The starting design is a 64-residue minibinder that lays one of its β-strands alongside a strand of its target, a bacterial enoyl-CoA hydratase. All structures and binding effects described here are predicted by computation, and none has been measured.

Target sequence: MGSGIAAHLANVGIPTLLLDIVPRELTKEEEAKGWTLEHKQVRNRLANQALERMKKQKPAPLMAQDNLALIETGNFEDDFHRLADVDWIIEVVVENLDVKRSVFARVDEVRTSGTIVSSNTSGISIAAMEEGRSDDFKKHFLGTHFFNPPRYLKLLEIIPTEHTDPDVVAYMKLRRMRKKRLSPSNKAARCG

Starting design: MRTYRLPFRTRSGRELTYTVEYPDDPDLLGRYILAENPDDIDPDDSAERVFRFTPDGLEPVPPR

Backbone model:
């Protein structure tokens, strides 16, 4: 549930960059408007659609409308470099190991040392995803799996690897730290 | 598939139990579940808990 992750982060006050791929074809509606593949509205269509689906979800995932201001959309071509400016990168691309490895190779190239990186999966080996990545990446990499609540319950599964720094695991476990250390000065990105 | 219990106590003292299902898989050992307040509970009366997967089920972990 990739769209719900951005809402969750916004509800706890964390500015979130929501990235998705750039479309390769215009819709009929976009053609009718005279837009091209280079228009920002076209390039960000998929991320913007994810945000719109979040707004229309029932029950509503956002606790307040002001939380919408914490979510900014972008795309993997124009905005990937901005991942150097966030504290936590959450990967939510298709459940395919090769695709995930490709994304993580790009993330490792742009991320700032110390940035936490996680994959939102429980079905693919977390350790296999980090193969070939830098030591700093591996120390800060783990699985985080957000569950859809049957009665609005939010669950987060945390899946360390043998390389995950114990301090990163402790950071992710602390309830107080999640509210305090993921304050407005912290930023997150959702890729996928 | 095995059903695991997640007991909550709200700030007002209400006790609620939620469940999750996982495969009966030893690879779950060492995982944690952070459970946040249910959305159908008043945010001011909510609680969060951390649980650890053990052979005997999910056990609460001190938040420390």
């Amino acid at each position: 549930m990739g769209s719900g992750i951005a809402a969750h982060l916004a509800n706890v006050g964390i500015p979130t960059l929501l990235l998705d791929i750039v479309p390769r074809e215009l819709t009929k509606e976009e053609e009718a408007k005279g837009w091209t593949l280079e228009h920002k509205q076209v390039r960000n269509r998929l991320a913007n659609q994810a945000l719109e689906r979040m707004k229309k979800q029932k029950p509503a995932p956002l606790m307040a409308q002001d939380n919408l201001a914490l979510i900014e959309t972008g795309n993997f071509e124009d905005d990937f470099h901005r991942l150097a400016d966030v504290d936590w990168i959450i990967e939510v691309v298709v459940e395919n190991l090769d695709v995930k490895r490709s994304v993580f190779a790009r993330v490792d190239e742009v991320r700032t040392s110390g940035t936490i990186v996680s994959s939102n999966t429980s079905g693919i080996s977390i350790a296999a995803m980090e193969e070939g990545r830098s030591d700093d990446f591996k120390k800060h990499f783990l699985g985080t799996h957000f569950f859809n609540p049957p009665r609005y319950l939010k669950l987060l599964e945390i899946i360390p690897t043998e390389h995950t720094d114990p301090d990163v695991v402790a950071y992710m476990k602390l309830r107080r730290m999640r509210k305090k250390r993921l304050s407005p000065s912290n930023k997150a990105a959702r890729c996928g | 598939m095995r059903t695991y219990r997640l007991p909550f106590r709200t700030r007002s003292g209400r006790e609620l139990t939620y469940t999750v299902e996982y495969p009966d898989d030893p690879d779950l050992l060492g995982r944690y579940i952070l459970a946040e307040n249910p959305d159908d509970i008043d945010p001011d009366d909510s609680a969060e808990r951390v649980f650890r997967f053990t052979p005997d089920g999910l056990e609460p972990v001190p938040p420390r």

On the binder's third strand, Tyr32, Leu34 and Glu36 form backbone hydrogen bonds with target Ile158, Leu156 and Lys154, respectively. From its second strand, Tyr18 rests on target Leu153, and Tyr22 meets target Phe147 and Glu157. Salt bridges and loop contacts surround this pairing. Each step mutates the incumbent, the best design so far, and is judged against it.

Step 1 makes Val20Ile on the second strand and Arg31Lys on the third, and predicted binding is weaker. Arg31 forms a salt bridge with target Glu157 and lies against Ile159, while Val20 only grazes the target. Lysine keeps the charge but lacks arginine's broad hydrogen-bonding group. The variant cannot be placed reliably, so its contacts are unknown.

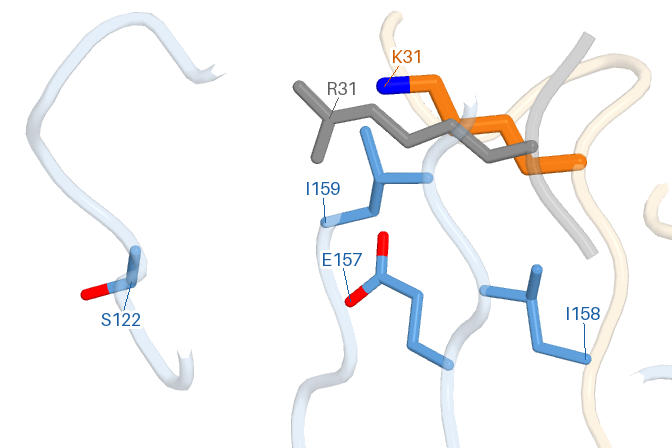
Arg31Lys near target Glu157 and Ile159, with the old side chain gray, the new one orange and target residues blue. Throughout, dashed lines are the polar contacts of just the one model drawn; some don't hold up in repeat predictions, and the text doesn't count them.

Step 2 pairs Val20Ile with the loop mutation Glu48Ala, and predicted binding is essentially unchanged. Ile20 reaches target Leu155, while Ala48 gives up a salt bridge to target Arg175. Isoleucine appears tolerable, which casts suspicion on Lys31 in step 1. The starting design remains the incumbent.

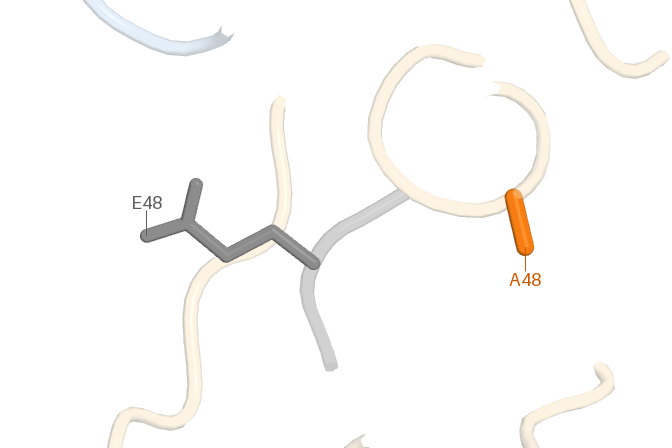
Glu48Ala, with the old binder laid onto the new pose and no target residue close enough to draw.

Step 3, Tyr32Glu with Leu34Asp, is predicted to weaken binding. On the pairing strand, Tyr32 covers target Val169 and Lys173, and Leu34 touches target Leu156 and Arg178. No dependable pose emerges, but carboxylates would plausibly be costly to bury against these partly nonpolar surfaces.

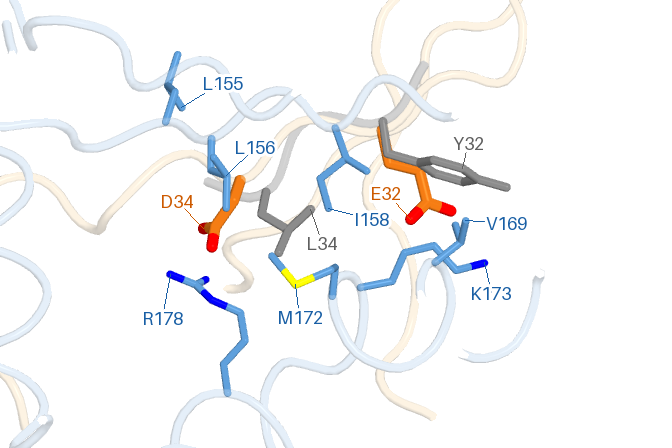
Tyr32Glu and Leu34Asp laid onto the earlier pose, near target Leu156, Ile158, Val169 and Lys173.

With Tyr22Lys and Leu34Val in step 4, the modelled interaction gets stronger. Lys22 trades tyrosine's ring contacts and hydrogen bond for a salt bridge with target Glu157. Val34 keeps the backbone bond to target Leu156 and now touches Lys173, and its β-branched shape suits a strand. Either could be responsible, and both enter the incumbent.

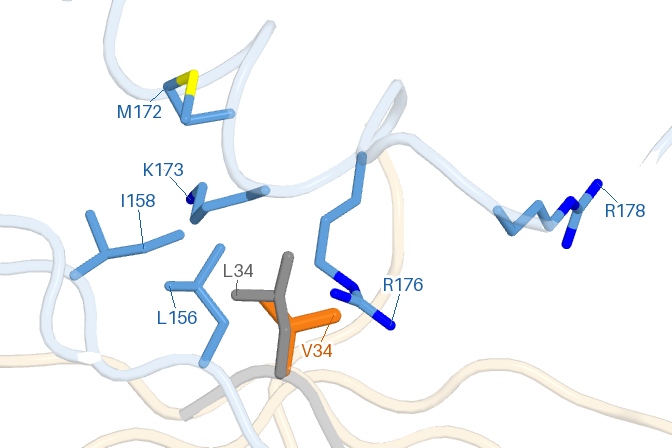
Leu34Val among target Leu156, Ile158, Met172 and Lys173.

Step 5 combines Ile33Phe, Val34Phe and Glu36Asp, and predicted binding is much weaker. All three lie on the pairing strand, where Ile33 fits against target Phe147 and Leu155 and Glu36 lies along target Lys154. Two adjacent rings may crowd the pairing, though the variant has no trustworthy pose to confirm this.

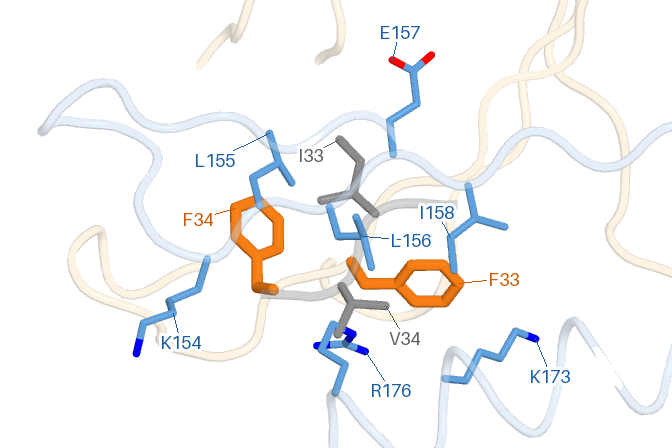
Ile33Phe and Val34Phe near target Leu155, Leu156, Glu157 and Lys173.

Step 6 brings Val20Ile, Pro38Ile and Asp39Pro, which together are predicted to strengthen binding. Ile20 touches target Phe147, as valine does. In the loop after the pairing strand, Pro38 only brushes target Tyr152, whereas Ile38 forms a backbone hydrogen bond with it and contacts both it and Lys154. Pro39 loses aspartate's salt bridge to that lysine. Replacing proline frees a backbone NH at 38, which may help extend the pairing. All three mutations are carried forward.

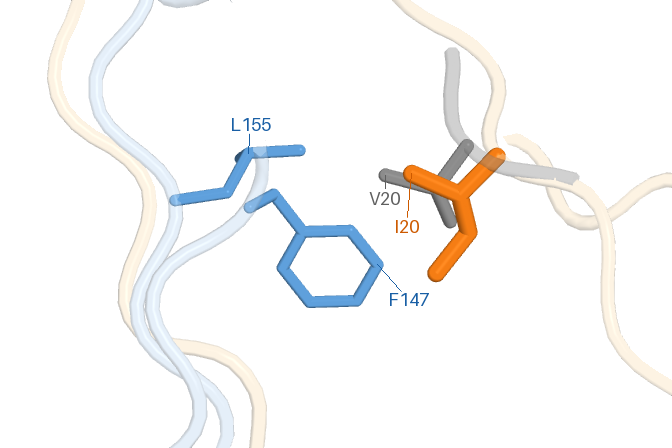
Val20Ile beside target Phe147 and Leu155.

In step 7, Ile33Arg and Val34Met make the modelled interaction much weaker. In the incumbent, Ile33 contacts target Phe147 and Glu157, and Val34 contacts target Ile158. The new pose is uncertain. As in step 5, losing both compact, β-branched residues may unsettle the strand.

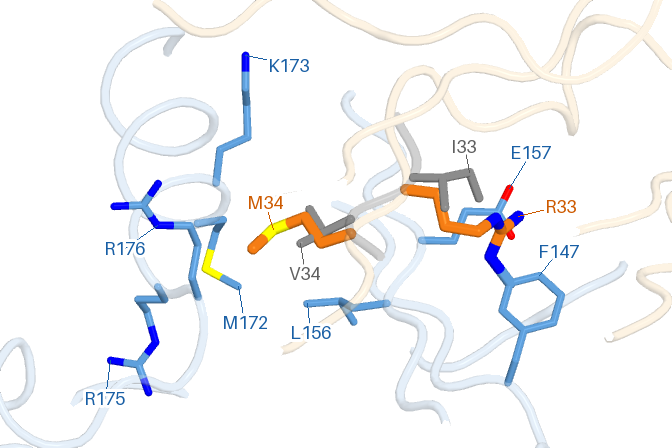
Ile33Arg and Val34Met near target Phe147, Leu156, Glu157 and Lys173.

Step 8 introduces Arg11Tyr and Tyr32Trp, and predicted binding is far weaker. Loop position 11 has no lasting target contact with either residue. Trp32 keeps tyrosine's backbone bond and its contacts with target Ile158, Pro160, Val169 and Lys173. The contacts do not explain the loss.

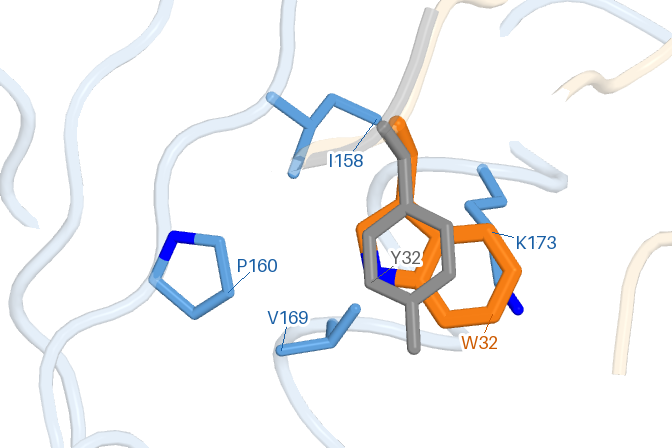
Tyr32Trp against target Ile158, Pro160, Val169 and Lys173.

Step 9, made of Tyr18Arg, Lys22Ala and Ser46Asn, is predicted to weaken binding greatly. Arg18 hardly reaches target Leu153, on which tyrosine rests, and Ala22 cannot bridge to target Glu157. Loop position 46 stays clear of the target. The two lost second-strand contacts are the likely cause.

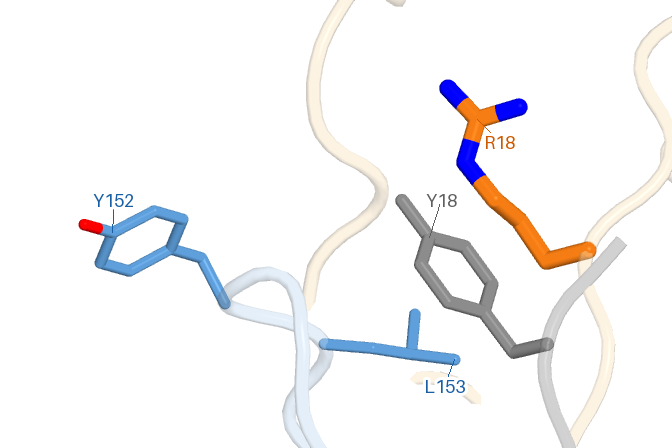
Tyr18Arg beside target Tyr152 and Leu153.

After Ala35Glu and Ser46Pro in step 10, predicted binding is weaker. On the pairing strand, Ala35 skims target Lys154 and Leu155, whereas Glu35 presses on target Leu153. Pro46 makes no contact, and binder Arg31 sits less closely on target Glu157. A charge beside leucine or a stiffened loop could each be the cost.

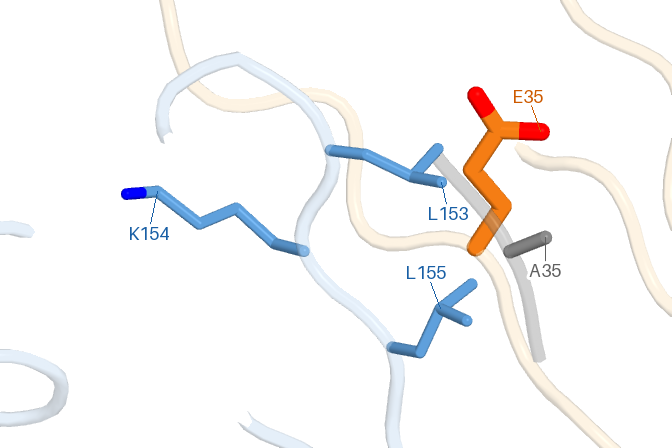
Ala35Glu near target Leu153, Lys154 and Leu155.

Step 11 applies Gly30Arg and Glu48Met, and the modelled interaction gets weaker. Arg30, early in the pairing strand, only skirts target Ile158, Pro160 and Thr161. Met48 reaches target Arg176, where the incumbent's glutamate has no stable contact. The pose also shifts, perhaps because glycine's position has little room for a side chain.

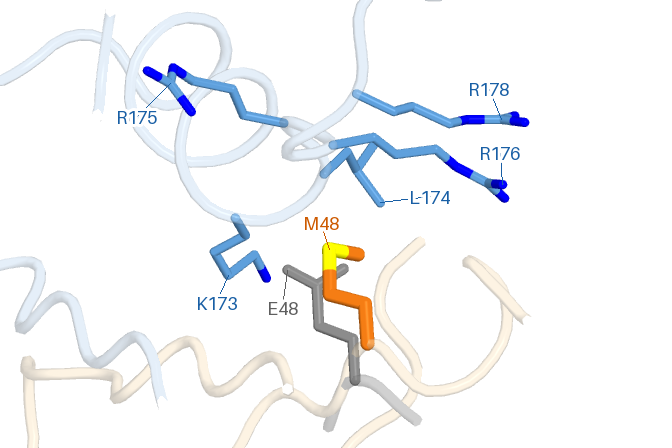
Glu48Met near target Lys173, Arg175 and Arg176.

Step 12 joins Tyr18Val, Glu36Asp and Asn37Pro, and is predicted to weaken binding. Val18 still touches target Leu153. Asp36 keeps its backbone bond, but its salt bridge moves from target Arg175 to Arg178. Position 37 remains only lightly engaged, though proline may distort the end of the strand. No single cause stands out.

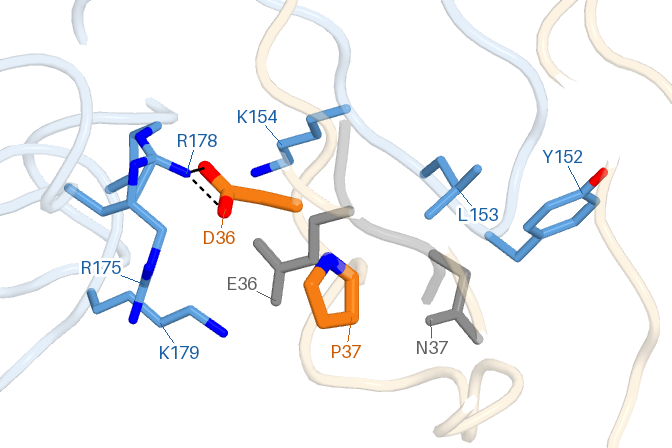
Glu36Asp and Asn37Pro near target Tyr152, Lys154, Arg175 and Arg178.

For Tyr32Phe, Ile33Val and Pro62Ile in step 13, predicted binding is weaker. Phe32 retains the backbone bond but loses tyrosine's packing against target Ile158 and Pro160. Val33 falls short of target Phe147 and only grazes Glu157. Position 62, in the tail, stays off the target. Trimming the two strand residues probably loosens the fit.

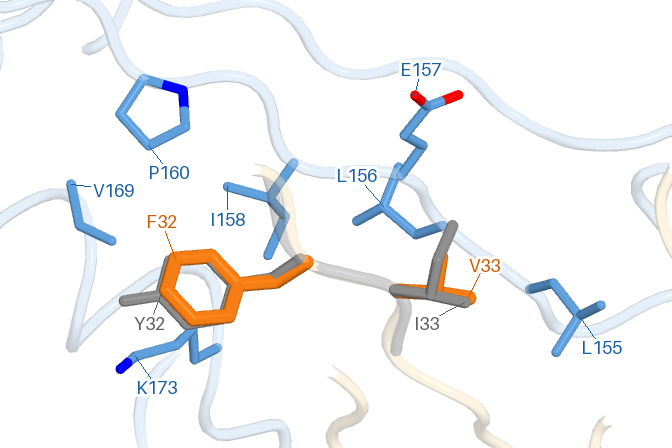
Tyr32Phe and Ile33Val near target Leu155, Glu157, Ile158 and Pro160.

Step 14 makes Tyr18Phe, Tyr32Asp and Glu36Pro, and the modelled interaction gets much weaker. Phe18 holds target Leu153 and adds Leu155. Asp32 gains a salt bridge with target Lys173 but uncovers Ile158, Pro160 and Val169. Pro36, lacking a backbone NH, loses the bond to target Lys154, and the salt bridge to Arg175 goes too. Both pairing-strand changes look costly.

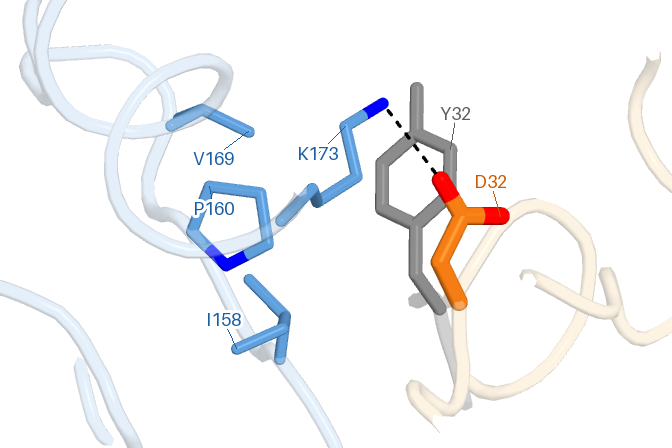
Tyr32Asp facing target Ile158, Pro160, Val169 and Lys173.

Step 15, Tyr32Glu with Ile38Phe, is predicted to weaken binding sharply. Glu32 likewise bridges to target Lys173 and abandons the nonpolar patch. Phe38 keeps the backbone bond to target Tyr152, but its side chain leaves that residue and touches target Val12. Together with step 14, this suggests that a salt bridge cannot replace the ring at 32.

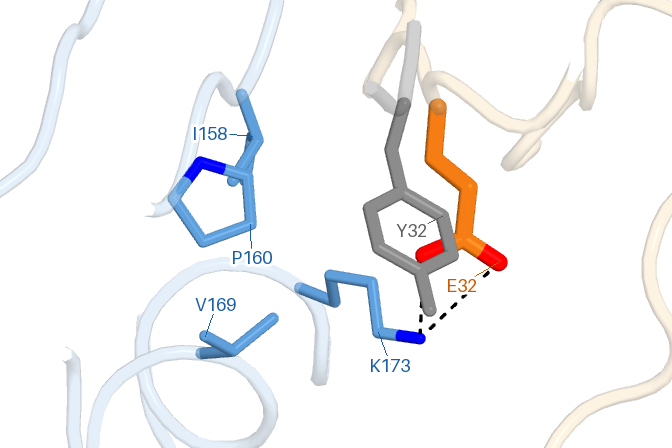
Tyr32Glu facing target Ile158, Pro160, Val169 and Lys173.

With Lys22Ile and Pro62Thr in step 16, predicted binding is far weaker. Ile22 touches target Phe147 but forfeits the salt bridge to Glu157. Binder Ile20 loses its own contact with that phenylalanine, and binder Tyr32 slips off target Val169. Since position 62 again makes no contact, losing the lysine is the likelier cause, echoing step 9.

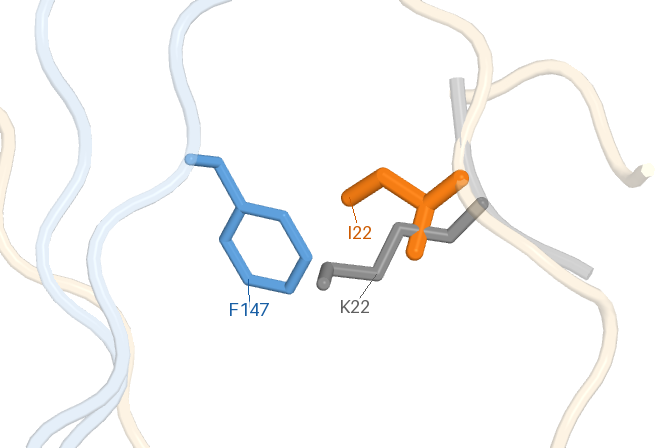
Lys22Ile beside target Phe147, with the old binder laid onto the new pose.

In step 17, Ile20Val and Val34Asn make the modelled interaction much weaker. Val20 still meets target Phe147. Asn34 exchanges valine's contact with target Ile158 for hydrogen bonds to the backbone of Met172 and Lys173. The pose shifts, and binder Glu36 loses its backbone bond to target Lys154. The polar side chain may gain its bonds at the expense of strand pairing.

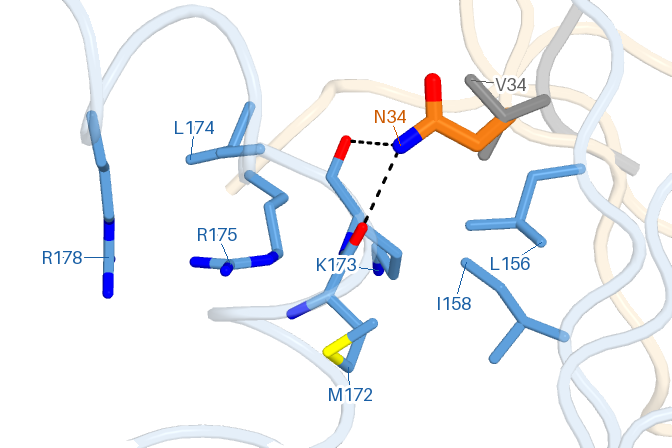
Val34Asn among target Leu156, Ile158, Met172 and Lys173.

Step 18 makes Ser46Asn and Asp56Asn, and predicted binding is stronger. Neither loop position has a persistent target contact before or after, so the contacts offer no explanation. An effect on the binder's own loops or charge is possible. Both mutations are kept.

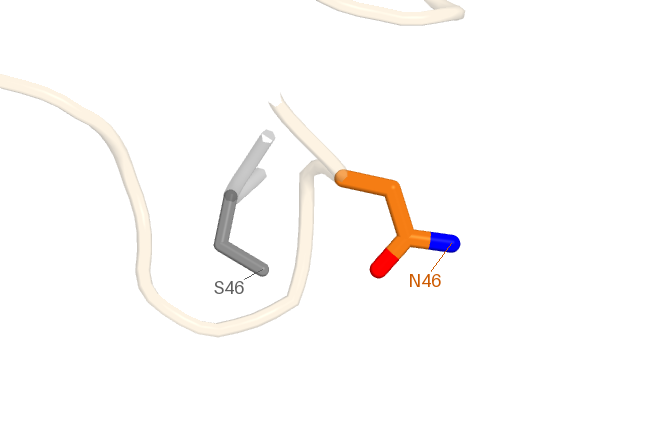
Ser46Asn, with the old binder laid onto the new pose and no target residue near enough to draw.

This incumbent is the best design overall, carrying Val20Ile, Tyr22Lys, Leu34Val, Pro38Ile, Asp39Pro, Ser46Asn and Asp56Asn. Its predicted binding is far stronger than that of the start, and its interface is modelled with confidence.

Final design: MRTYRLPFRTRSGRELTYTIEKPDDPDLLGRYIVAENIPDIDPDDNAERVFRFTPNGLEPVPPR

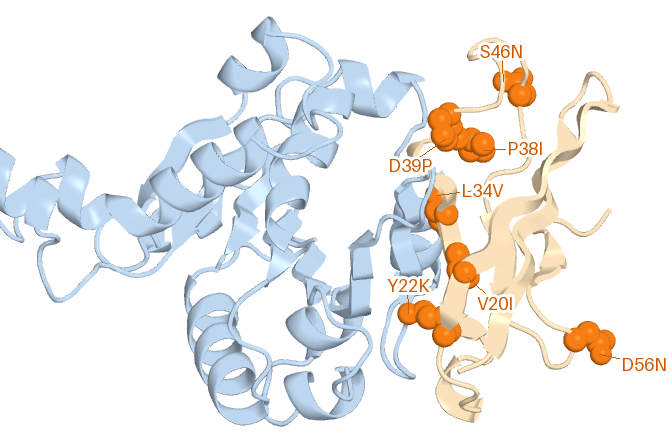
The final complex, with the target pale blue, the binder pale orange and side chains that differ from the start as orange spheres.

For this target, the predictions favor a binder strand paired with target Lys154 to Ile158, through backbone bonds from positions 32, 34, 36 and 37. Along it they favor tyrosine at 32 over target Ile158, Val169 and Lys173, isoleucine at 33 against target Phe147 and Leu155, a compact valine at 34, and glutamate at 36 near target Arg175 and Arg176. They also favor positive side chains, Lys22 and Arg31, around target Glu157, and nonpolar cover for target Phe147, Tyr152 and Leu153 from binder Tyr18, Ile20, Ile38 and Pro39.

Because mutations come in groups, the lesson at each position is an inference. The predictions argue against acids at 32, bulky or polar residues at 33 and 34, proline within the pairing strand, and nonpolar replacements for Lys22. A new salt bridge or hydrogen bond does not appear to be worth the loss of strand pairing or nonpolar packing.